Editing a minibinder against a CheW-like domain-containing protein

The target is a CheW-like domain-containing protein from a Gammaproteobacteria bacterium.

Target sequence: MNNQSENWLNPEDALSRFATPQLDAFDNDTSLHTEETQLYGFSIGHIGFLIAQNTFSEIVKNVSIYPVPNTKNWMRGLINLRGNLVPVYDLSLLLGYSKEKTRDTNLLILGKDSISVGILINRLPKHCNIAEWDIISDIPEHLSSLEAYVIKAYSSDEKIWLELNHSEYFKSIKEQIAL

Starting binder sequence: SIEEAIKEVEDMIEDFKREAGETYEQHKRDGLSPDEIGQIMNYILSVFRIALARLIKRLIKKLLQ

Computed backbone of the complex, before any changes:
């Protein structure tokens, strides 16, 4: 099958590797079968987000963020990433969490080229093996703005994890940037 | 009052002109190319136009109450 729902178990899960291992150019040797689903995830507050398969992603450090006037407080600005202007969002503020965090130390880029977005995160993304996570349909009320974009939601260790249609979600966010 | 609304719009425009000028000069000092600066300034202008339209709409709504 060309889509390779398997890991590159069969030497190269081209699609799944392009989507997942680009974060740090590494995976855990998911050498074998497609029976396990492994995704990278990151946390915003107490909510986890799973990066969908086939989503290009990378971590970027030491870049200047150029502020944009007349934008919501969760719009942190623009970066120049290999010649493309990429908007950077503080997803914690966007979702209505308090600003108890005083600095964001990592910038996660989702997508490629002109459709990329940047998200400020405190901890690096991690591998998540979701094969035995419970699928849930109830999303907390304070996350209702995400509901239309949730592909699937999971519960693991009393933490909610959302697999988001990120391209559609951030497309909608881009229309809301201006004050 | 109508006069207060007009002043708020005028103030927003003057603030934008000042901030845009400062931003332009800062990017030159930071060594950005003219093309990069142009793209950033176009983005900034596009956002400002939307924010201004929203302010005006909000002010009109206030006056009709």
């Amino acid at each position: 099958m060309n889509n390779q729902s398997e890991n590159w178990l069969n030497p190269e899960d081209a699609l799944s590797r392009f989507a997942t291992p680009q974060l740090d150019a590494f995976d855990n040797d998911t050498s074998l079968h497609t029976e396990e689903t492994q995704l990278y995830g990151f946390s915003i507050g107490h909510i986890g987000f799973l990066i969908a398969q086939n989503t290009f992603s990378e971590i970027v450090k030491n870049v200047s963020i150029y502020p944009v006037p007349n934008t919501k407080n969760w719009m942190r600005g623009l970066i120049n990433l290999r010649g493309n202007l990429v908007p950077v969002y503080d997803l914690s503020l966007l979702l209505g969490y308090s600003k108890e965090k005083t600095r964001d130390t990592n910038l996660l880029i989702l997508g490629k080229d002109s459709i990329s977005v940047g998200i400020l995160i405190n901890r690096l993304p991690k591998h998540c093996n979701i094969a035995e996570w419970d699928i849930i349909s109830d999303i907390p009320e304070h996350l209702s703005s995400l509901e239309a974009y949730v592909i699937k939601a999971y519960s693991s260790d009393e933490k909610i994890w959302l697999e988001l249609n990120h391209s559609e979600y951030f497309k909608s966010i881009k229309e809301q940037i201006a004050l | 009052s109508i006069e207060e609304a007009i002043k708020e719009v005028e103030d927003m425009i003057e603030d934008f002109k000042r901030e845009a000028g400062e931003t332009y000069e800062q990017h030159k000092r930071d060594g950005l190319s003219p093309d990069e600066i142009g793209q950033i300034m176009n983005y900034i202008l596009s956002v400002f136009r939307i924010a201004l339209a929203r302010l005006i709409k909000r002010l009109i709504k206030k006056l009709l109450q």

Every structure and binding effect described here is computed, and none is measured.

1. Does Q39M+Y43I do anything to the predicted binding of the starting design, our first template? Result: Yes, it weakens it. Both edits lie in the binder's second helix. Y43 rests against target V68, M75 and L78, whereas isoleucine reaches only L78. Binder position 39 just grazes target L85 either way, and binder V47 picks up a contact with target I177. Losing a broad aromatic ring from a hydrophobic patch is a plausible cause, although this design does not separate the two edits. Neither is kept.

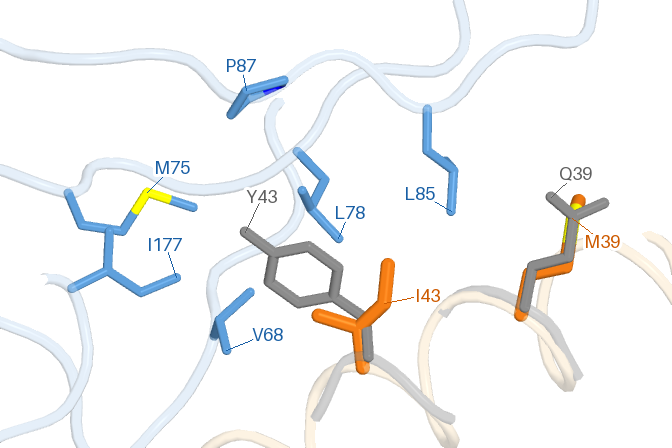
Q39M+Y43I, with old side chains in gray, new ones in orange, and target residues, including V68, M75, L78 and L85, in blue. Only one of the repeated predictions is pictured each time, with dashes for its possible hydrogen bonds; the text goes by what most predictions agree on, which may be fewer bonds.

2. Can we say that V47I raises predicted binding? Result: It doesn't; binding is about flat. In the second helix, binder V47 lies against target V68, N70 and A178. Isoleucine, one carbon larger, keeps those neighbours and also reaches target T71 and I177. Touching more of the target evidently does not guarantee a better design, and the template stays as it is.

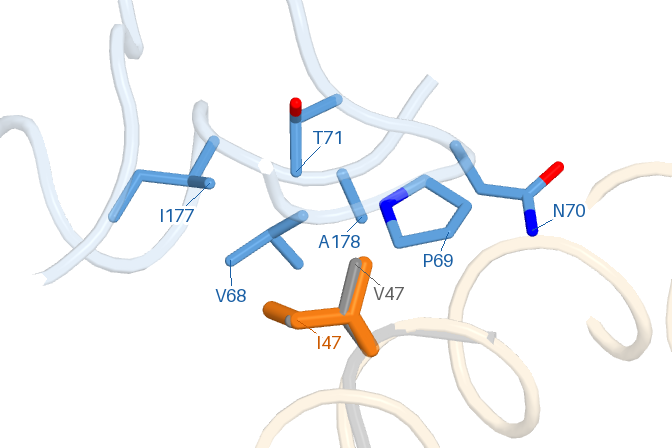
V47I among target V68, P69, N70, T71, I177 and A178.

3. Should we expect I37T+V47I to boost binding? Result: Yes, a boost is predicted. Binder I47 meets target V68, N70 and A178, just as valine does. Position 37, also in the second helix, has no lasting contact with the target before or after. The new contacts appear on the binder's first helix, where Q26 and D30 settle against target Y66 and D30 forms a hydrogen bond to it. Since V47I alone is neutral, I37T seems to matter, by itself or in combination, perhaps by adjusting how the helices sit together. The design with both edits becomes the template.

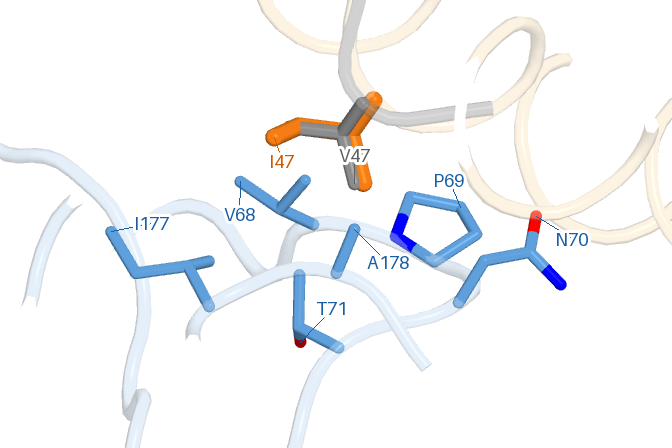
The V47I edit of I37T+V47I, with target residues including V68, N70 and A178.

4. In which direction does Q26M shift affinity for the target? Result: Upward; predicted affinity rises. Binder position 26, in the first helix, leans on target Y66 with either side chain, and binder F16 now meets target P69 as well. Methionine replaces a polar amide with a flexible, nonpolar thioether, which probably makes a better partner for the tyrosine ring. Q26M joins the template.

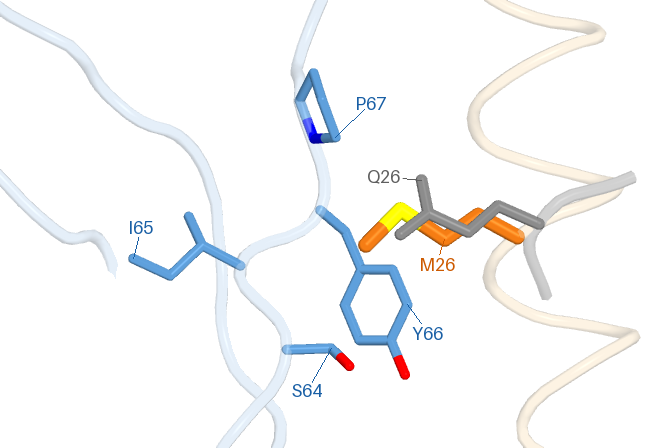
Q26M beside target S64, I65, Y66 and P67.

5. True or false: would I44L boost the binder's affinity for the target? Result: False; computed affinity goes down. Binder I44, in the second helix, sits against target V68 and P69, and so does leucine. The contacts alone therefore do not explain the decline. The two side chains are equal in size but branch at different carbons, so isoleucine may match the shape of this surface more closely. The template keeps I44.

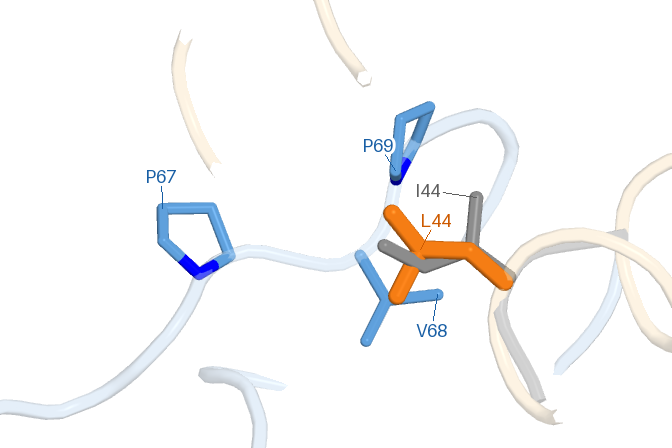
I44L next to target P67, V68 and P69.

6. Does E8I do anything to binding at all? Result: Not really, it is predicted to be neutral. Binder position 8, in the first helix, makes no consistent contact with the target as glutamate or as isoleucine. Trading a charge for a hydrophobic group presumably achieves little when the target offers it no partner. The edit is left out.

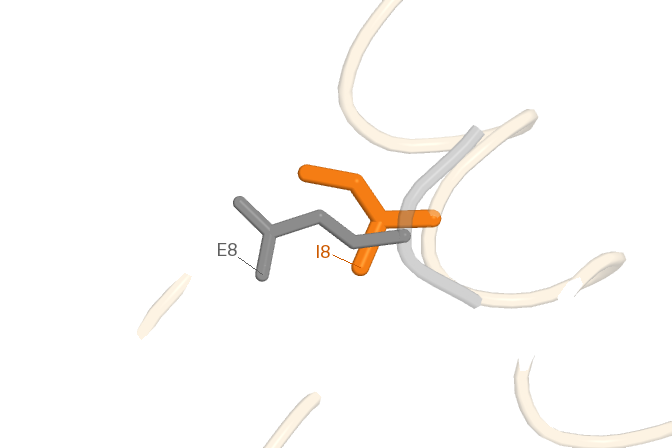
E8I on the binder, with no target residue near enough to be drawn.

7. Would you say that R54M raises predicted binding? Result: It doesn't; it lowers it. Binder R54, in the second helix, donates a hydrogen bond to the backbone of target A178. Methionine cannot do that and only brushes target L179. The lost bond need not be the cause, since a long nonpolar side chain may itself be ill suited to a spot beside polar backbone groups. R54 stays.

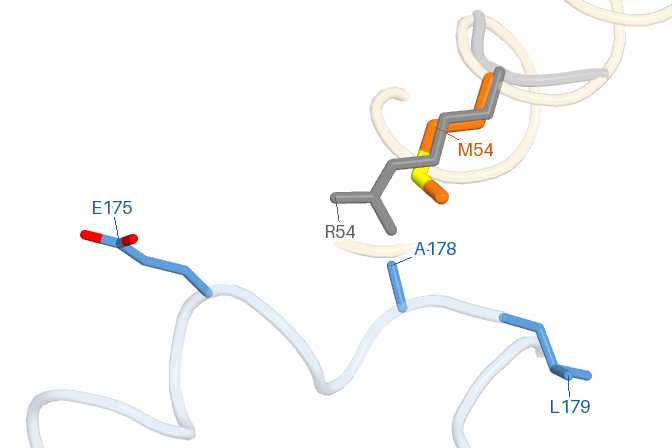
R54M near target E175, A178 and L179.

8. Should we expect a boost in binding from H27A? Result: Yes, the prediction is for stronger binding. In the first helix, binder H27 touches target Y66, and alanine preserves that contact with only a methyl group. No new contact accounts for the gain. One possibility is that the rigid histidine ring fits awkwardly beside the tyrosine, which binder M26 and D30 also approach. H27A is carried into the template.

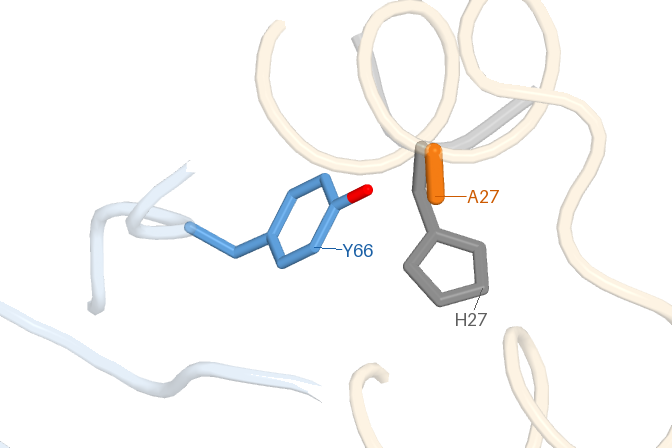
H27A alongside target Y66.

9. Which way does M12I move affinity for the target? Result: Neither way; predicted affinity is essentially unchanged. Binder position 12, in the first helix, only skims target N70 with either side chain. Elsewhere, target L85 exchanges its contact with binder Q39 for one with binder Y43. Position 12 seems too peripheral for a change of hydrophobic shape to count, and the template retains M12.

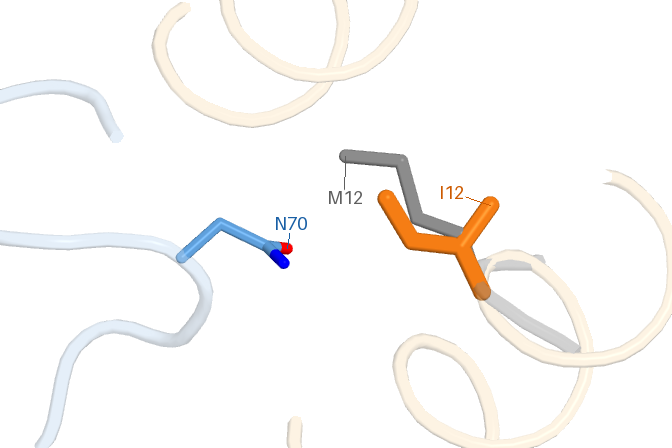
M12I and target N70.

10. True or false: would M12Q increase the binder's affinity? Result: False; modelled affinity stays level. Glutamine makes the same glancing contact with target N70 as methionine, and target L85 again passes from binder Q39 to binder Y43. An amide could in principle pair with the target's asparagine, but no such hydrogen bond appears. With polar and nonpolar replacements faring alike, this position looks tolerant. The template is unchanged.

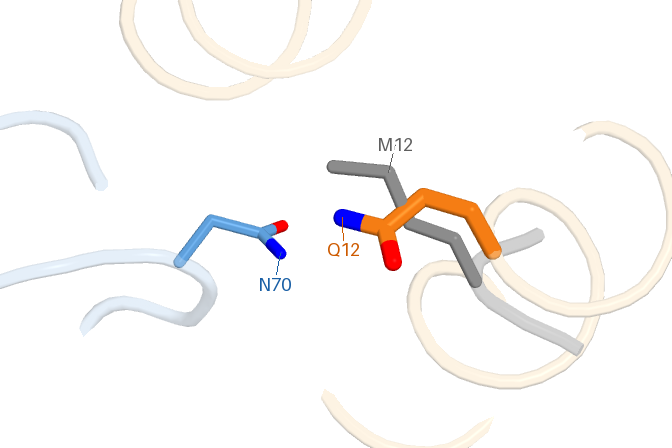
M12Q and target N70.

11. Does R54A have any effect on predicted binding? Result: Not really, it's neutral. In the current template, binder R54 hydrogen-bonds to the backbone of target E175 and A178, while alanine makes no persistent contact. Those bonds thus appear dispensable, perhaps because water serves the backbone about as well. The decline with R54M may then reflect methionine itself, though that edit is made on an earlier template. R54A is not adopted.

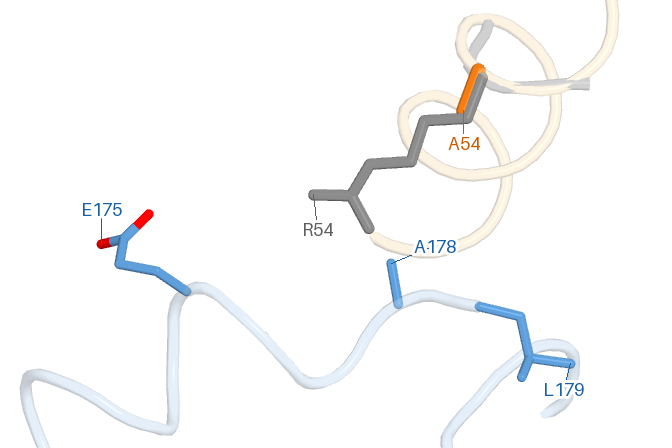
R54A near target E175, A178 and L179.

12. Should we expect A27R to strengthen binding? Result: No, expect little change in computed binding. Binder A27 touches target Y66, whereas arginine finds no stable partner on the target. Meanwhile, binder M26 gains a contact with target P67. Small size is apparently not required at position 27, perhaps because a flexible arginine can turn aside more easily than a histidine ring. The template keeps A27.

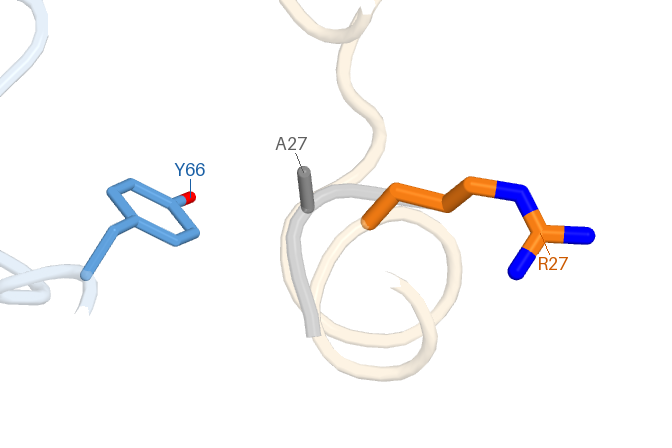
A27R alongside target Y66.

13. In which direction does E19K shift affinity? Result: Neither direction; affinity is predicted to hold steady. Binder position 19, in the first helix, rests on target P69 whichever charge it carries. That suggests the contact relies on the methylene groups common to glutamate and lysine. Binder Y43 replaces Q39 against target L85, and binder I47 reaches target I177, with no evident net benefit. E19 remains.

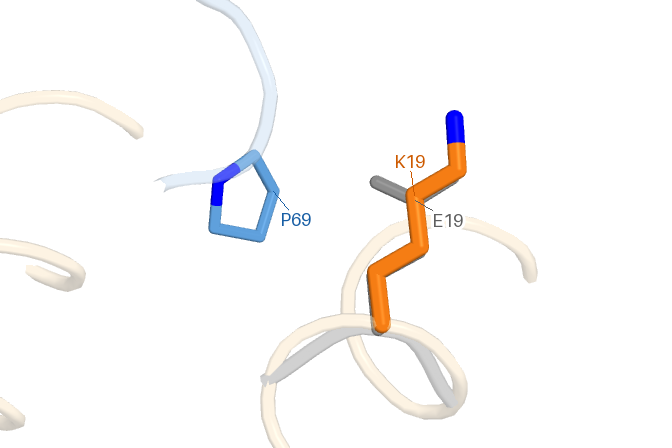
E19K next to target P69.

14. True or false: would F48Y improve affinity for the target? Result: False; predicted affinity stays about level. Binder F48, in the second helix, is only just in reach of target N70, and the same holds for tyrosine. The added hydroxyl gains no hydrogen bond to the target. Binder Q39 loses its contact with target L85, at no apparent cost. The template retains F48.

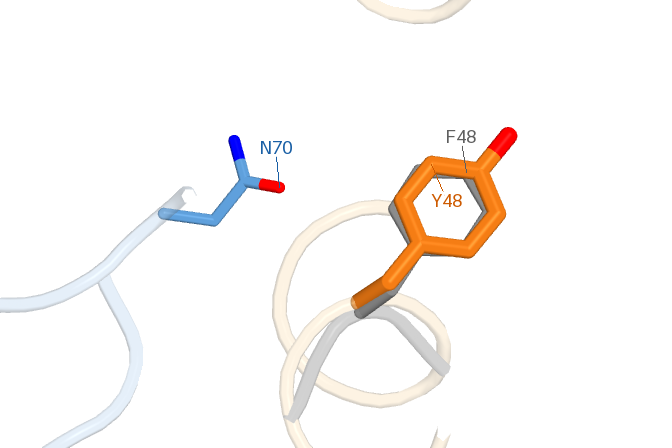
F48Y and target N70.

15. Does T23I do anything to binding? Result: Not really, the computed effect is neutral. Binder T23, in the first helix, lies against target Y66 and hydrogen-bonds to the backbone of target P67. Isoleucine gives up the bond but spreads across target Y66, P67 and P69. Binder A27 loses touch with target Y66, and binder Y43 takes over from Q39 at target L85. The broader nonpolar contact may roughly repay what is lost, and T23 stays.

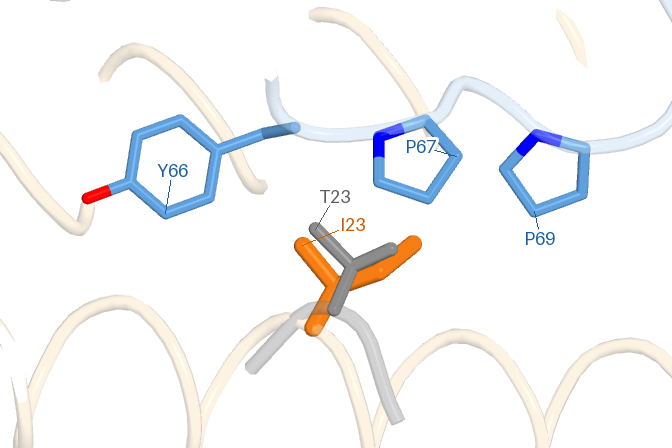
T23I among target Y66, P67 and P69.

The best design overall is design 8, which carries Q26M+H27A+I37T+V47I and is predicted to bind far better than the starting design.

Final binder sequence: SIEEAIKEVEDMIEDFKREAGETYEMAKRDGLSPDETGQIMNYILSIFRIALARLIKRLIKKLLQ

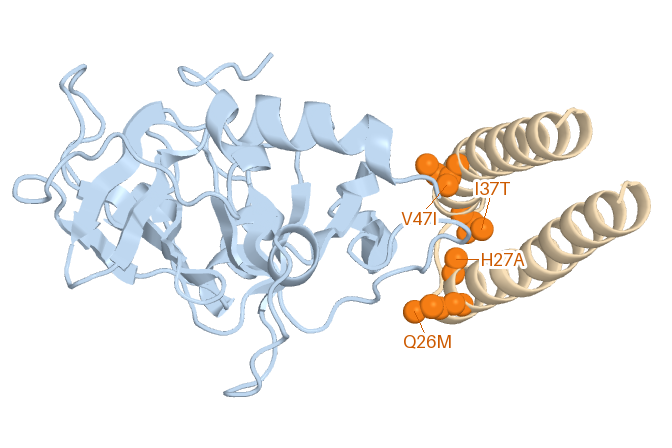
The whole final complex, with the target in pale blue, the binder in pale orange, and side chains that differ from the start as orange spheres.

What, then, does this target want from a binder? The predictions favor a largely nonpolar surround for target Y66, supplied by binder T23, M26, A27, L32 and I40, with binder D30 hydrogen-bonding to target S64 and Y66. Methionine is preferred to glutamine at binder position 26, and alanine to histidine at 27, where arginine does about as well as alanine.

Along the binder's second helix, the predictions favor hydrophobic side chains of particular shapes: an aromatic Y43 over target V68, M75 and L78, and a beta-branched I44 on target V68 and P69. Binder I47 and I50 extend this surface to target A178, and binder E36 hydrogen-bonds to target N80. I47 is part of a predicted gain only when paired with T37, which makes no lasting target contact itself.

The edits to avoid, on these predictions, are Q39M+Y43I, I44L and R54M. The replacements tried at binder positions 8, 12, 19, 23 and 48 make little difference, and an added contact or a lost hydrogen bond is, by itself, a poor guide to predicted binding.